Shaping a minibinder for mouse killer cell lectin-like receptor subfamily B member 1B

The surface this binder covers is a patch of short strands bordered by loops, rich in serine and glycine, with several acidic side chains and an exposed tyrosine and valine. It belongs to the C-type lectin domain of killer cell lectin-like receptor subfamily B member 1B, allele B, from Mus musculus. Every structure and every effect on binding described here comes from computation, not from laboratory measurement.

Target sequence: HRDKCFHVSQVSNTWKECRIDCDKKGATLLLIQDQEELRFLLDSIKEKYNSFWIGLSYTLTDMNWKWINGTAFNSDVLKITGVTENGSCAAISGEKVTSEGCSSDNRWICQ

Starting binder, 74 residues: PLLSLFELYKKFAPNSPYSIEYFYMLFNKLDRAREEKRNAKTEEERKKAEAKEARALAQIISVLRQAYLAQLRQ

Structure prediction before any mutation:
Amino acid sequence: HRDKCFHVSQVSNTWKECRIDCDKKGATLLLIQDQEELRFLLDSIKEKYNSFWIGLSYTLTDMNWKWINGTAFNSDVLKITGVTENGSCAAISGEKVTSEGCSSDNRWICQ
Amino acid sequence: PLLSLFELYKKFAPNSPYSIEYFYMLFNKLDRAREEKRNAKTEEERKKAEAKEARALAQIISVLRQAYLAQLRQ
Repeated sequence: HRDKCFHVSQVSNTWKECRIDCDKKGATLLLIQDQEELRFLLDSIKEKYNSFWIGLSYTLTDMNWKWINGTAFNSDVLKITGVTENGSCAAISGEKVTSEGCSSDNRWICQ
Repeated sequence: PLLSLFELYKKFAPNSPYSIEYFYMLFNKLDRAREEKRNAKTEEERKKAEAKEARALAQIISVLRQAYLAQLRQ
């Protein structure tokens, strides 16, 4: 996507492996602040029918979504679709942020 | 009349927690897994691709089930 800010993978893996890959490159999985930023990203990717992990996961310990930078998820500014349960991670899918099992196979975006 | 699976899902989509675009994406994911399986050069690669294929199929079934359940609650 934008050359200076984001790297979109050409291959796919589980959420954990994708996070490790971003970390090895000195980057992090994508963080999204709100629906407006999501819309901008969707326009930039031009891959409507693909799915990309982002840096957001659900933990039973917190019973809430958390960004990998430690920030709690704010449902007032960004919506997650799909069924959420322990072991869920977030991806950009179907033009929305969607909950999926973390062992699912998705491409990913580092920032 | 006969409807494609895509058109059938579209009828359920207003009540489903999953969009029709997401449903189509799952089939794209399935196609990619099958391509990886065809192109696998090692048994490890083949097993990974088979696991991806199985997961995509399970996701498609799960999404169909959730759409049906959401319809029943209306």

The binder meets the target with a loop and its second and third helices. Its loop residues P17 and Y18 lie against target G82. Along helix 2, Y22 rests on the target's strands, Y24 and M25 lean on target Y49, and K29 pairs with target E100. From helix 3, K52 reaches target D105 and Q59 reaches target E100. Each round makes mutations in the binder, starting from the best design so far, and is judged against that design.

Are Y18M and M25R together likely to strengthen binding? No, they probably weaken it, and neither is kept. In the binder's loop, Y18 lies against target G82 and T98 and hydrogen bonds to the backbone of V83. On helix 2, M25 nestles among target Y49, N50 and S51. The variant cannot be placed reliably on the target, so its contacts are unknown. Losing the tyrosine's ring and hydroxyl could be costly, as could forcing a long, charged arginine into the methionine's place.

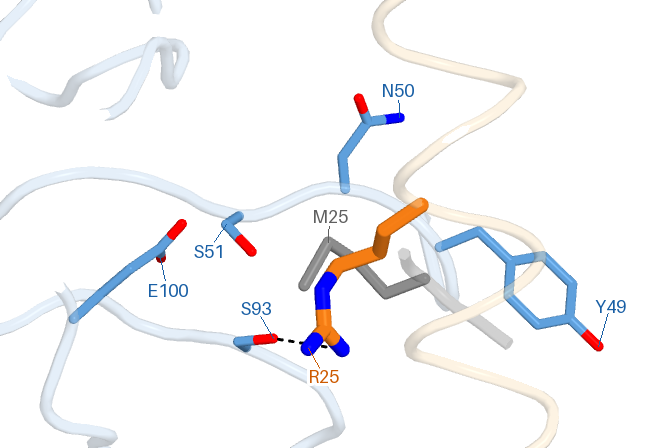
M25R near target Y49, N50 and S51, with the old side chain in gray, the new one in orange and target residues in blue. The close-ups each come from a single predicted structure, whose polar contacts are dashed; the text follows the consensus of the predictions, so the two can differ.

Does a variant with Y18V and R55P at least match the best design so far? No, it is predicted to fall short. Valine cannot make the side-chain hydrogen bond that binder Y18 offers the backbone of target V83. Binder R55 only grazes target S104, but it sits in helix 3, which a proline could distort. Either mutation may be responsible, and the modelled complex is too uncertain to tell.

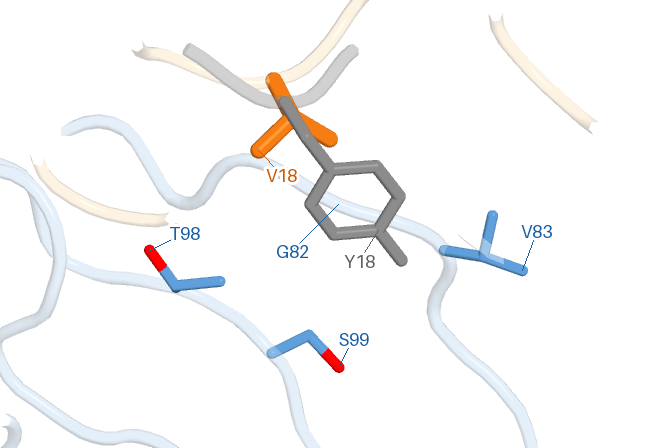
Y18V laid onto the earlier design's pose, beside target G82, V83 and T98.

Where does a variant with Y18F and R32M stand? It is level with the best design so far in predicted binding, and the starting design stays. Phenylalanine keeps the ring of binder Y18 but lacks its hydroxyl. On helix 2, R32 hydrogen bonds to target N50 while sitting near the like charge of target R107, so methionine might remove a benefit and a penalty together. That is tentative, since this variant has no dependable placement either.

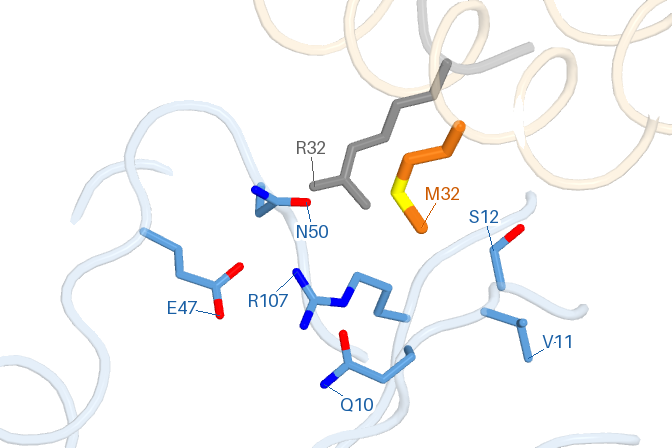
R32M with target S12, N50 and R107 nearby.

What is the binding verdict on N28Y with R32E? The prediction shows no real change, so the pair is left behind. On helix 2, N28 hydrogen bonds to the backbone of target Y49, whereas the new tyrosine rests against that residue. Binder E32 removes the repulsion with target R107 but gives up the bond to N50 and only brushes S12. Binder K52 also loses its bond to target S12. These gains and losses may simply cancel.

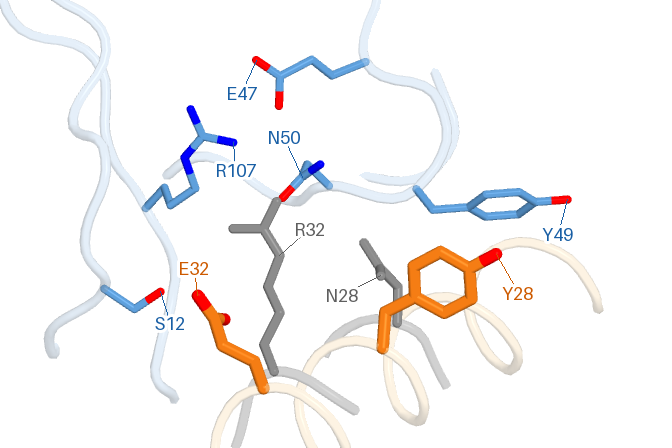
N28Y and R32E among target S12, Y49, N50 and R107.

Are S19F and Q66Y likely to improve binding? No, they are expected to weaken it. S19, in the binder's loop, has no lasting contact with the target, and Q66 on helix 3 just skims target V83. Both become large aromatic residues, and the variant finds no convincing position. The original contacts do not explain the loss.

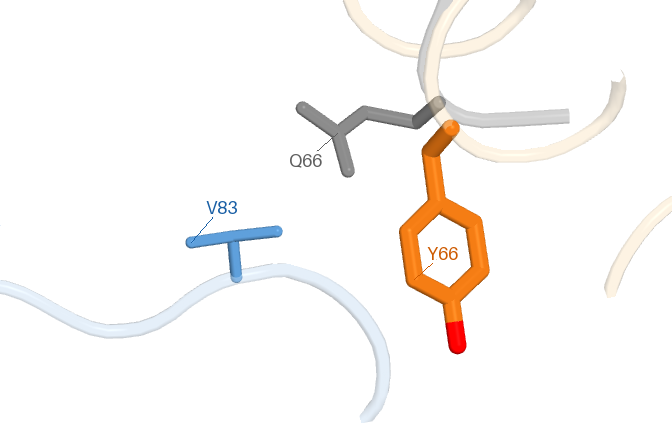
Q66Y laid onto the earlier design's pose, next to target V83.

Is a variant with K29E alone at least as good as the best design so far? No, its predicted binding falls short. From helix 2, K29 forms a salt bridge with target E100 and hydrogen bonds to N106 and the backbone of D105. Glutamate reverses the charge facing this acidic patch, and the binder's placement becomes uncertain. The likely reason is that attraction turns into repulsion while a hydrogen bond donor disappears.

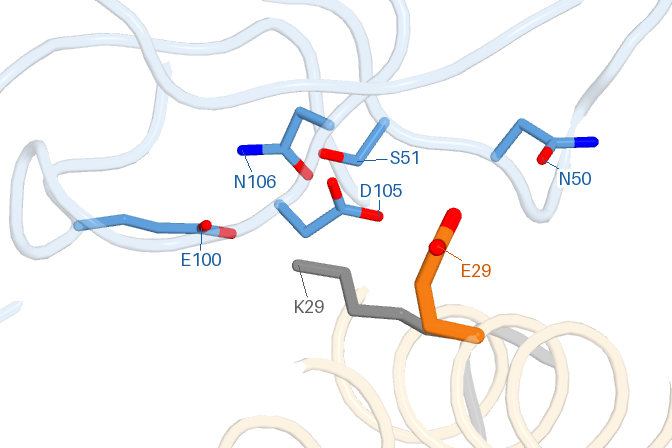
K29E laid onto the earlier design's pose, facing target E100, D105 and N106.

Where does K29E combined with Q59M stand? It falls behind the best design so far in the prediction. Besides reversing the charge at binder position 29, it replaces Q59 on helix 3, which hydrogen bonds to target E100, with a nonpolar side chain. No trustworthy complex emerges. Methionine does not rescue the charge reversal, although its own effect cannot be separated out.

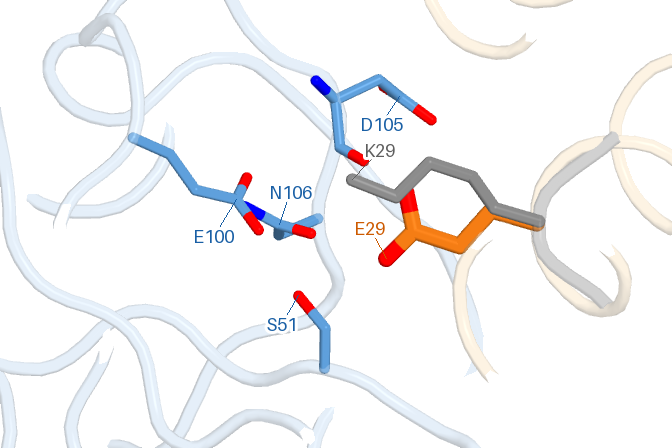
K29E from the paired variant, laid onto the earlier design's pose near target S51, E100, D105 and N106.

What is the verdict on Y22D? It is unfavorable, with weaker predicted binding. On helix 2, Y22 covers target S93, T98 and E100 and hydrogen bonds to E100. The new contacts cannot be read with confidence, but aspartate is probably too short to cover these strands, and it brings a negative charge toward target E100.

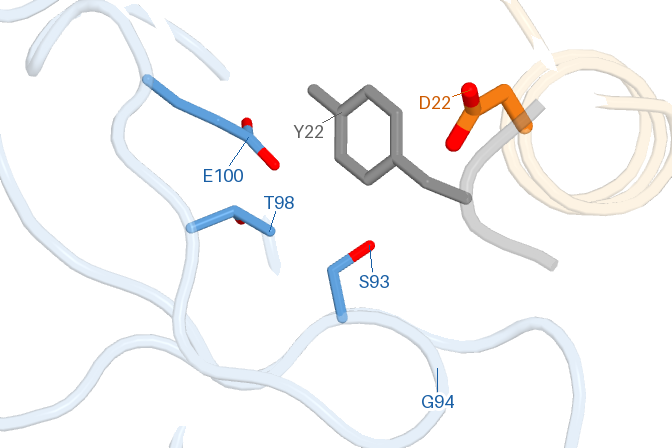
Y22D over target S93, T98 and E100.

Are R32H and Q59T likely to strengthen binding? No, they probably weaken it, and the starting design remains in place. Binder R32 hydrogen bonds to target N50, and binder Q59 to target E100. Both replacements are shorter and may fail to reach, and threonine is also less suited to a helix. With no reliable model of the bound variant, neither mutation can be singled out.

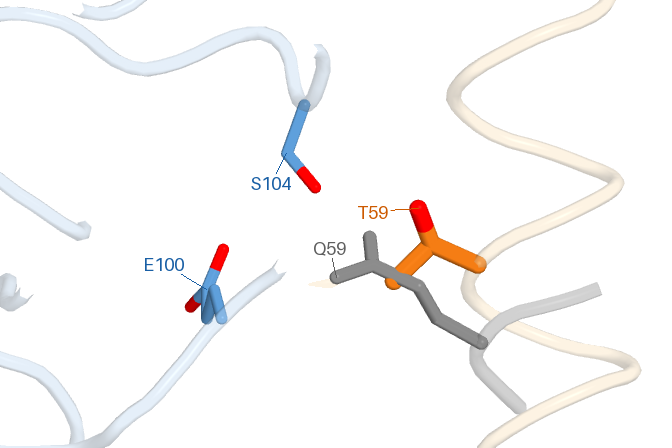
Q59T beside target E100 and S104.

Does M25N clear the bar set by the best design so far? Yes, it is predicted to surpass it, and the mutation is carried forward. The methionine on helix 2 lies against target Y49, N50 and S51. Asparagine stays in touch with Y49 and N50 and adds a hydrogen bond to S51, which suggests that a compact, neutral amide suits this polar spot. The gain comes even though binder R32 loses its bond to target N50 and binder K52 its bond to target S12, so those bonds appear dispensable.

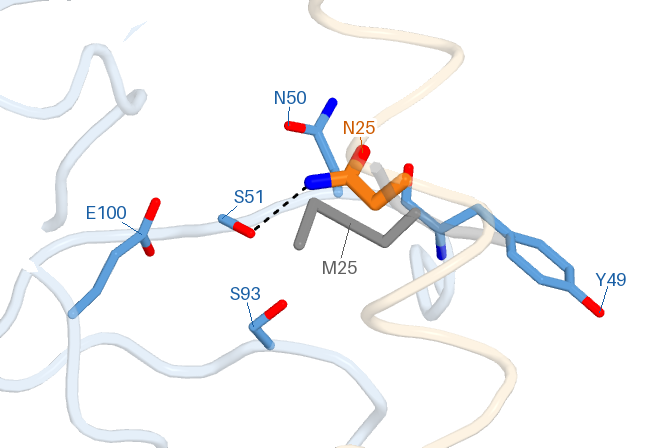
M25N among target Y49, N50, S51 and S93.

Where does a variant with K29D and Q66F stand? It is far behind the M25N design in predicted binding. Binder K29 holds target E100 by a salt bridge and N106 by a hydrogen bond, while binder Q66 now rests against target V83. After the mutations the binder has no credible placement. An acid at position 29 is the natural suspect, given the result for K29E alone, though the phenylalanine may contribute.

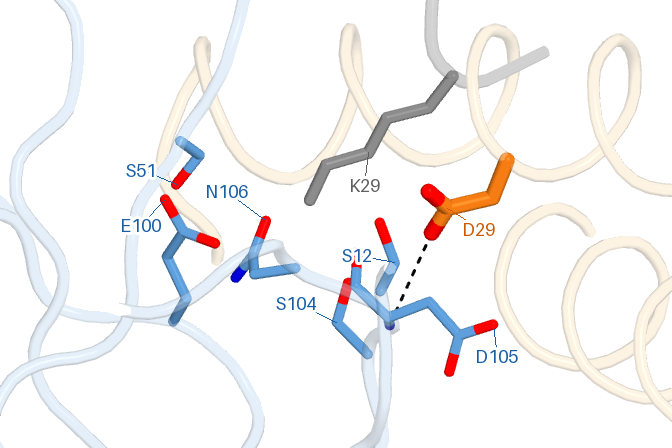
K29D facing target E100, D105 and N106.

What is the binding verdict on Q66H? The computed effect is about neutral, and the mutation is not adopted in this round. Glutamine and histidine both lean on target V83 from helix 3. Exchanging one polar side chain for another with the same contact seems to make little difference.

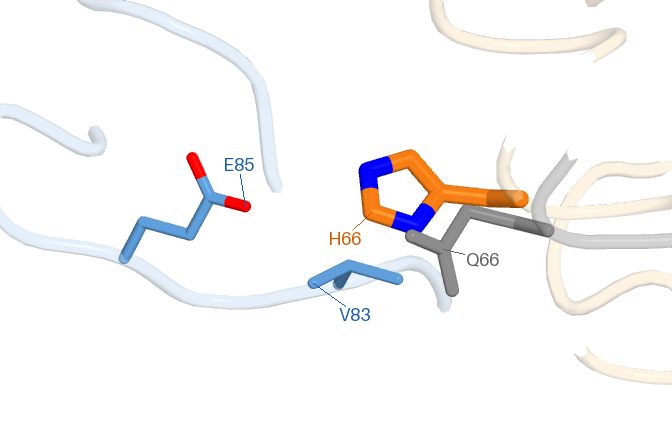
Q66H near target V83 and E85.

Are Y22H and R55Q likely to strengthen binding? Yes, according to the prediction, and both join M25N. Binder H22 covers target S93, T98 and E100 as the tyrosine does, and adds a hydrogen bond to S93. On helix 3, where R55 rests against target S103, Q55 hydrogen bonds to the backbones of S103 and D105 and contacts S104. Elsewhere, binder N25 gains bonds to target S93 and the backbone of N50, while binder Q59 loses its bond to target E100. The smaller side chains may let the helices settle into a better polar fit, but the credit belongs to the pair.

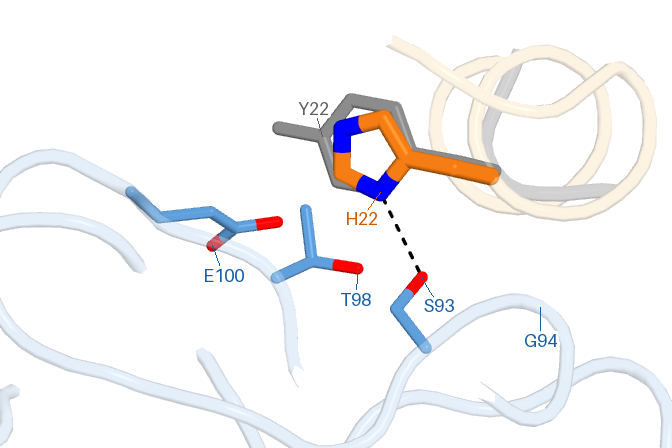
Y22H over target S93, T98 and E100.

Can a variant with Y24E and Q59W match the best design so far? No, it is predicted to fall far short. On helix 2, Y24 lies against target Y49, an aromatic contact that glutamate would replace poorly. Binder Q59 now hydrogen bonds to target S104, and tryptophan may be too bulky for that space. Both explanations are inferences, because the variant's position on the target is unresolved.

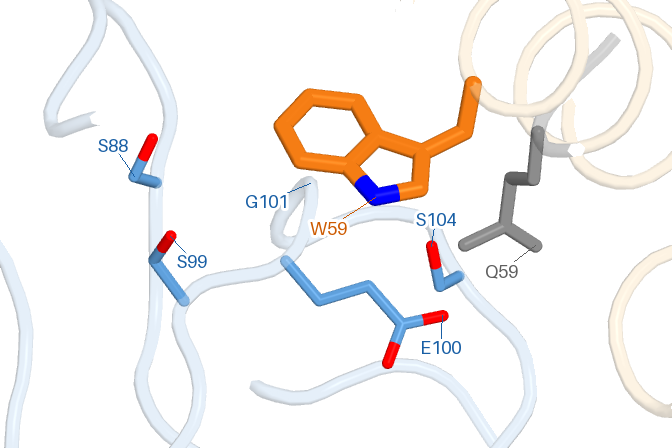
Q59W beside target E100, G101 and S104.

Where does a variant with Q59E and Q66H stand? It is ahead in predicted binding, and both mutations are kept. Binder E59 trades the glutamine's bond to target S104 for one to the backbone of G101, and it lies against target E100 despite their like charges. Binder H66 keeps the contact with target V83 and adds a hydrogen bond to E85. Binder N28 and Q55 lose their bonds to the backbones of target Y49 and S103, respectively. Since Q66H alone is neutral in an earlier design, the gain may come from E59, from the combination, or from histidine's changed surroundings.

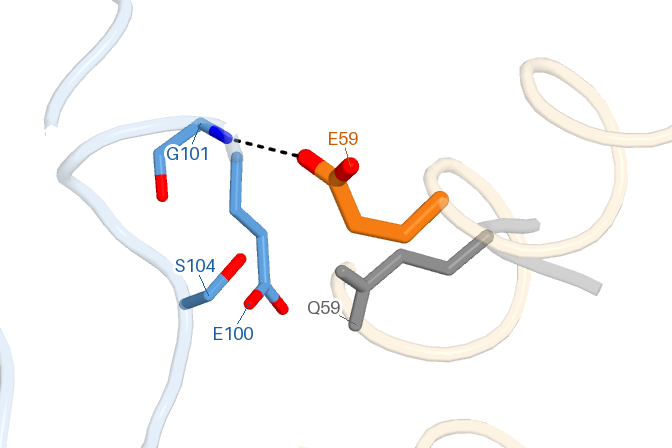
Q59E beside target E100, G101 and S104.

What is the verdict on H22Y with K29R? It is strongly unfavorable, with far weaker predicted binding, and neither is kept. Binder H22 hydrogen bonds to target S93 and touches T98, while binder K29 engages target E100 and N106. The variant cannot be positioned with any certainty. Arginine preserves the charge, but its broad tip may not fit where lysine does. Tyrosine is tolerated in earlier designs, yet it could crowd the rearranged interface, so the cause remains open.

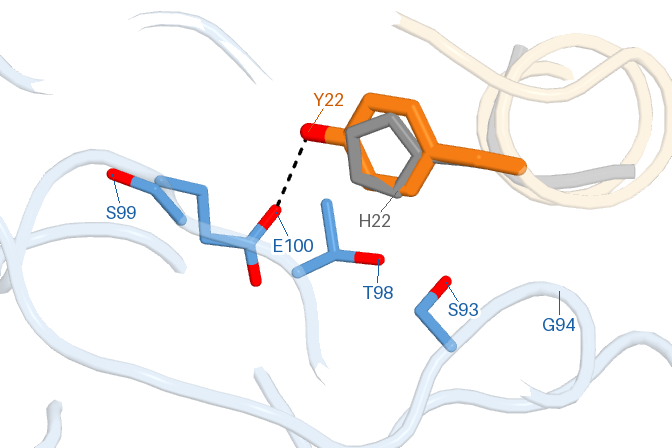
H22Y over target S93, T98 and E100.

The best design overall carries Y22H, M25N, R55Q, Q59E and Q66H. It is predicted to bind far better than the starting design, and its interface is modelled with confidence.

Final sequence: PLLSLFELYKKFAPNSPYSIEHFYNLFNKLDRAREEKRNAKTEEERKKAEAKEAQALAEIISVLRHAYLAQLRQ

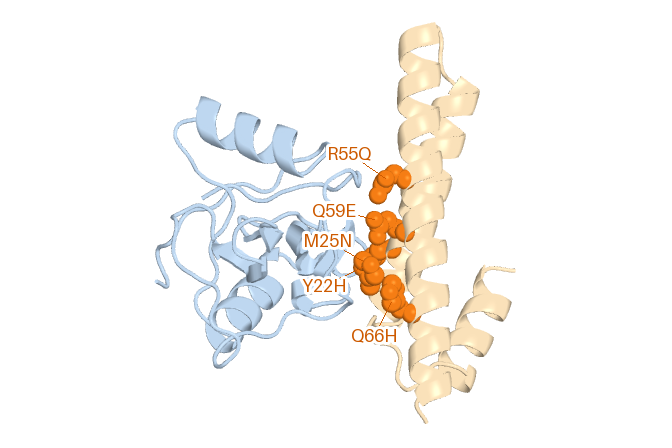
The whole final complex, with the target in pale blue, the binder in pale orange and the side chains that differ from the start as orange spheres.

For this target, the predictions favor a lysine at binder position 29 to meet target E100 and N106, with compact polar side chains nearby. Asparagine at 25 is the one gain shown by a single mutation. Histidine at 22, favored together with glutamine at 55, joins it in bonding to target S93, while that glutamine rests on target S103 and S104. Glutamate at 59 and histidine at 66 are also favored as a pair, reaching the backbone of target G101 and target E85. Around these, the favored design retains binder P17 and Y18 on target G82 and V83, binder E21 on target G94, binder Y24 on target Y49, and the salt bridge from binder K52 to target D105.

The predictions argue most directly against an acidic residue at binder position 29 or 22. Paired mutations give less certain warnings against losing the ring at 18 or 24, arginine at 25 or 29, proline at 55, tryptophan or threonine at 59, and phenylalanine or tyrosine at 66. On the whole, they favor modest side chains that hydrogen bond to the target's serines and exposed backbone over added hydrophobic bulk.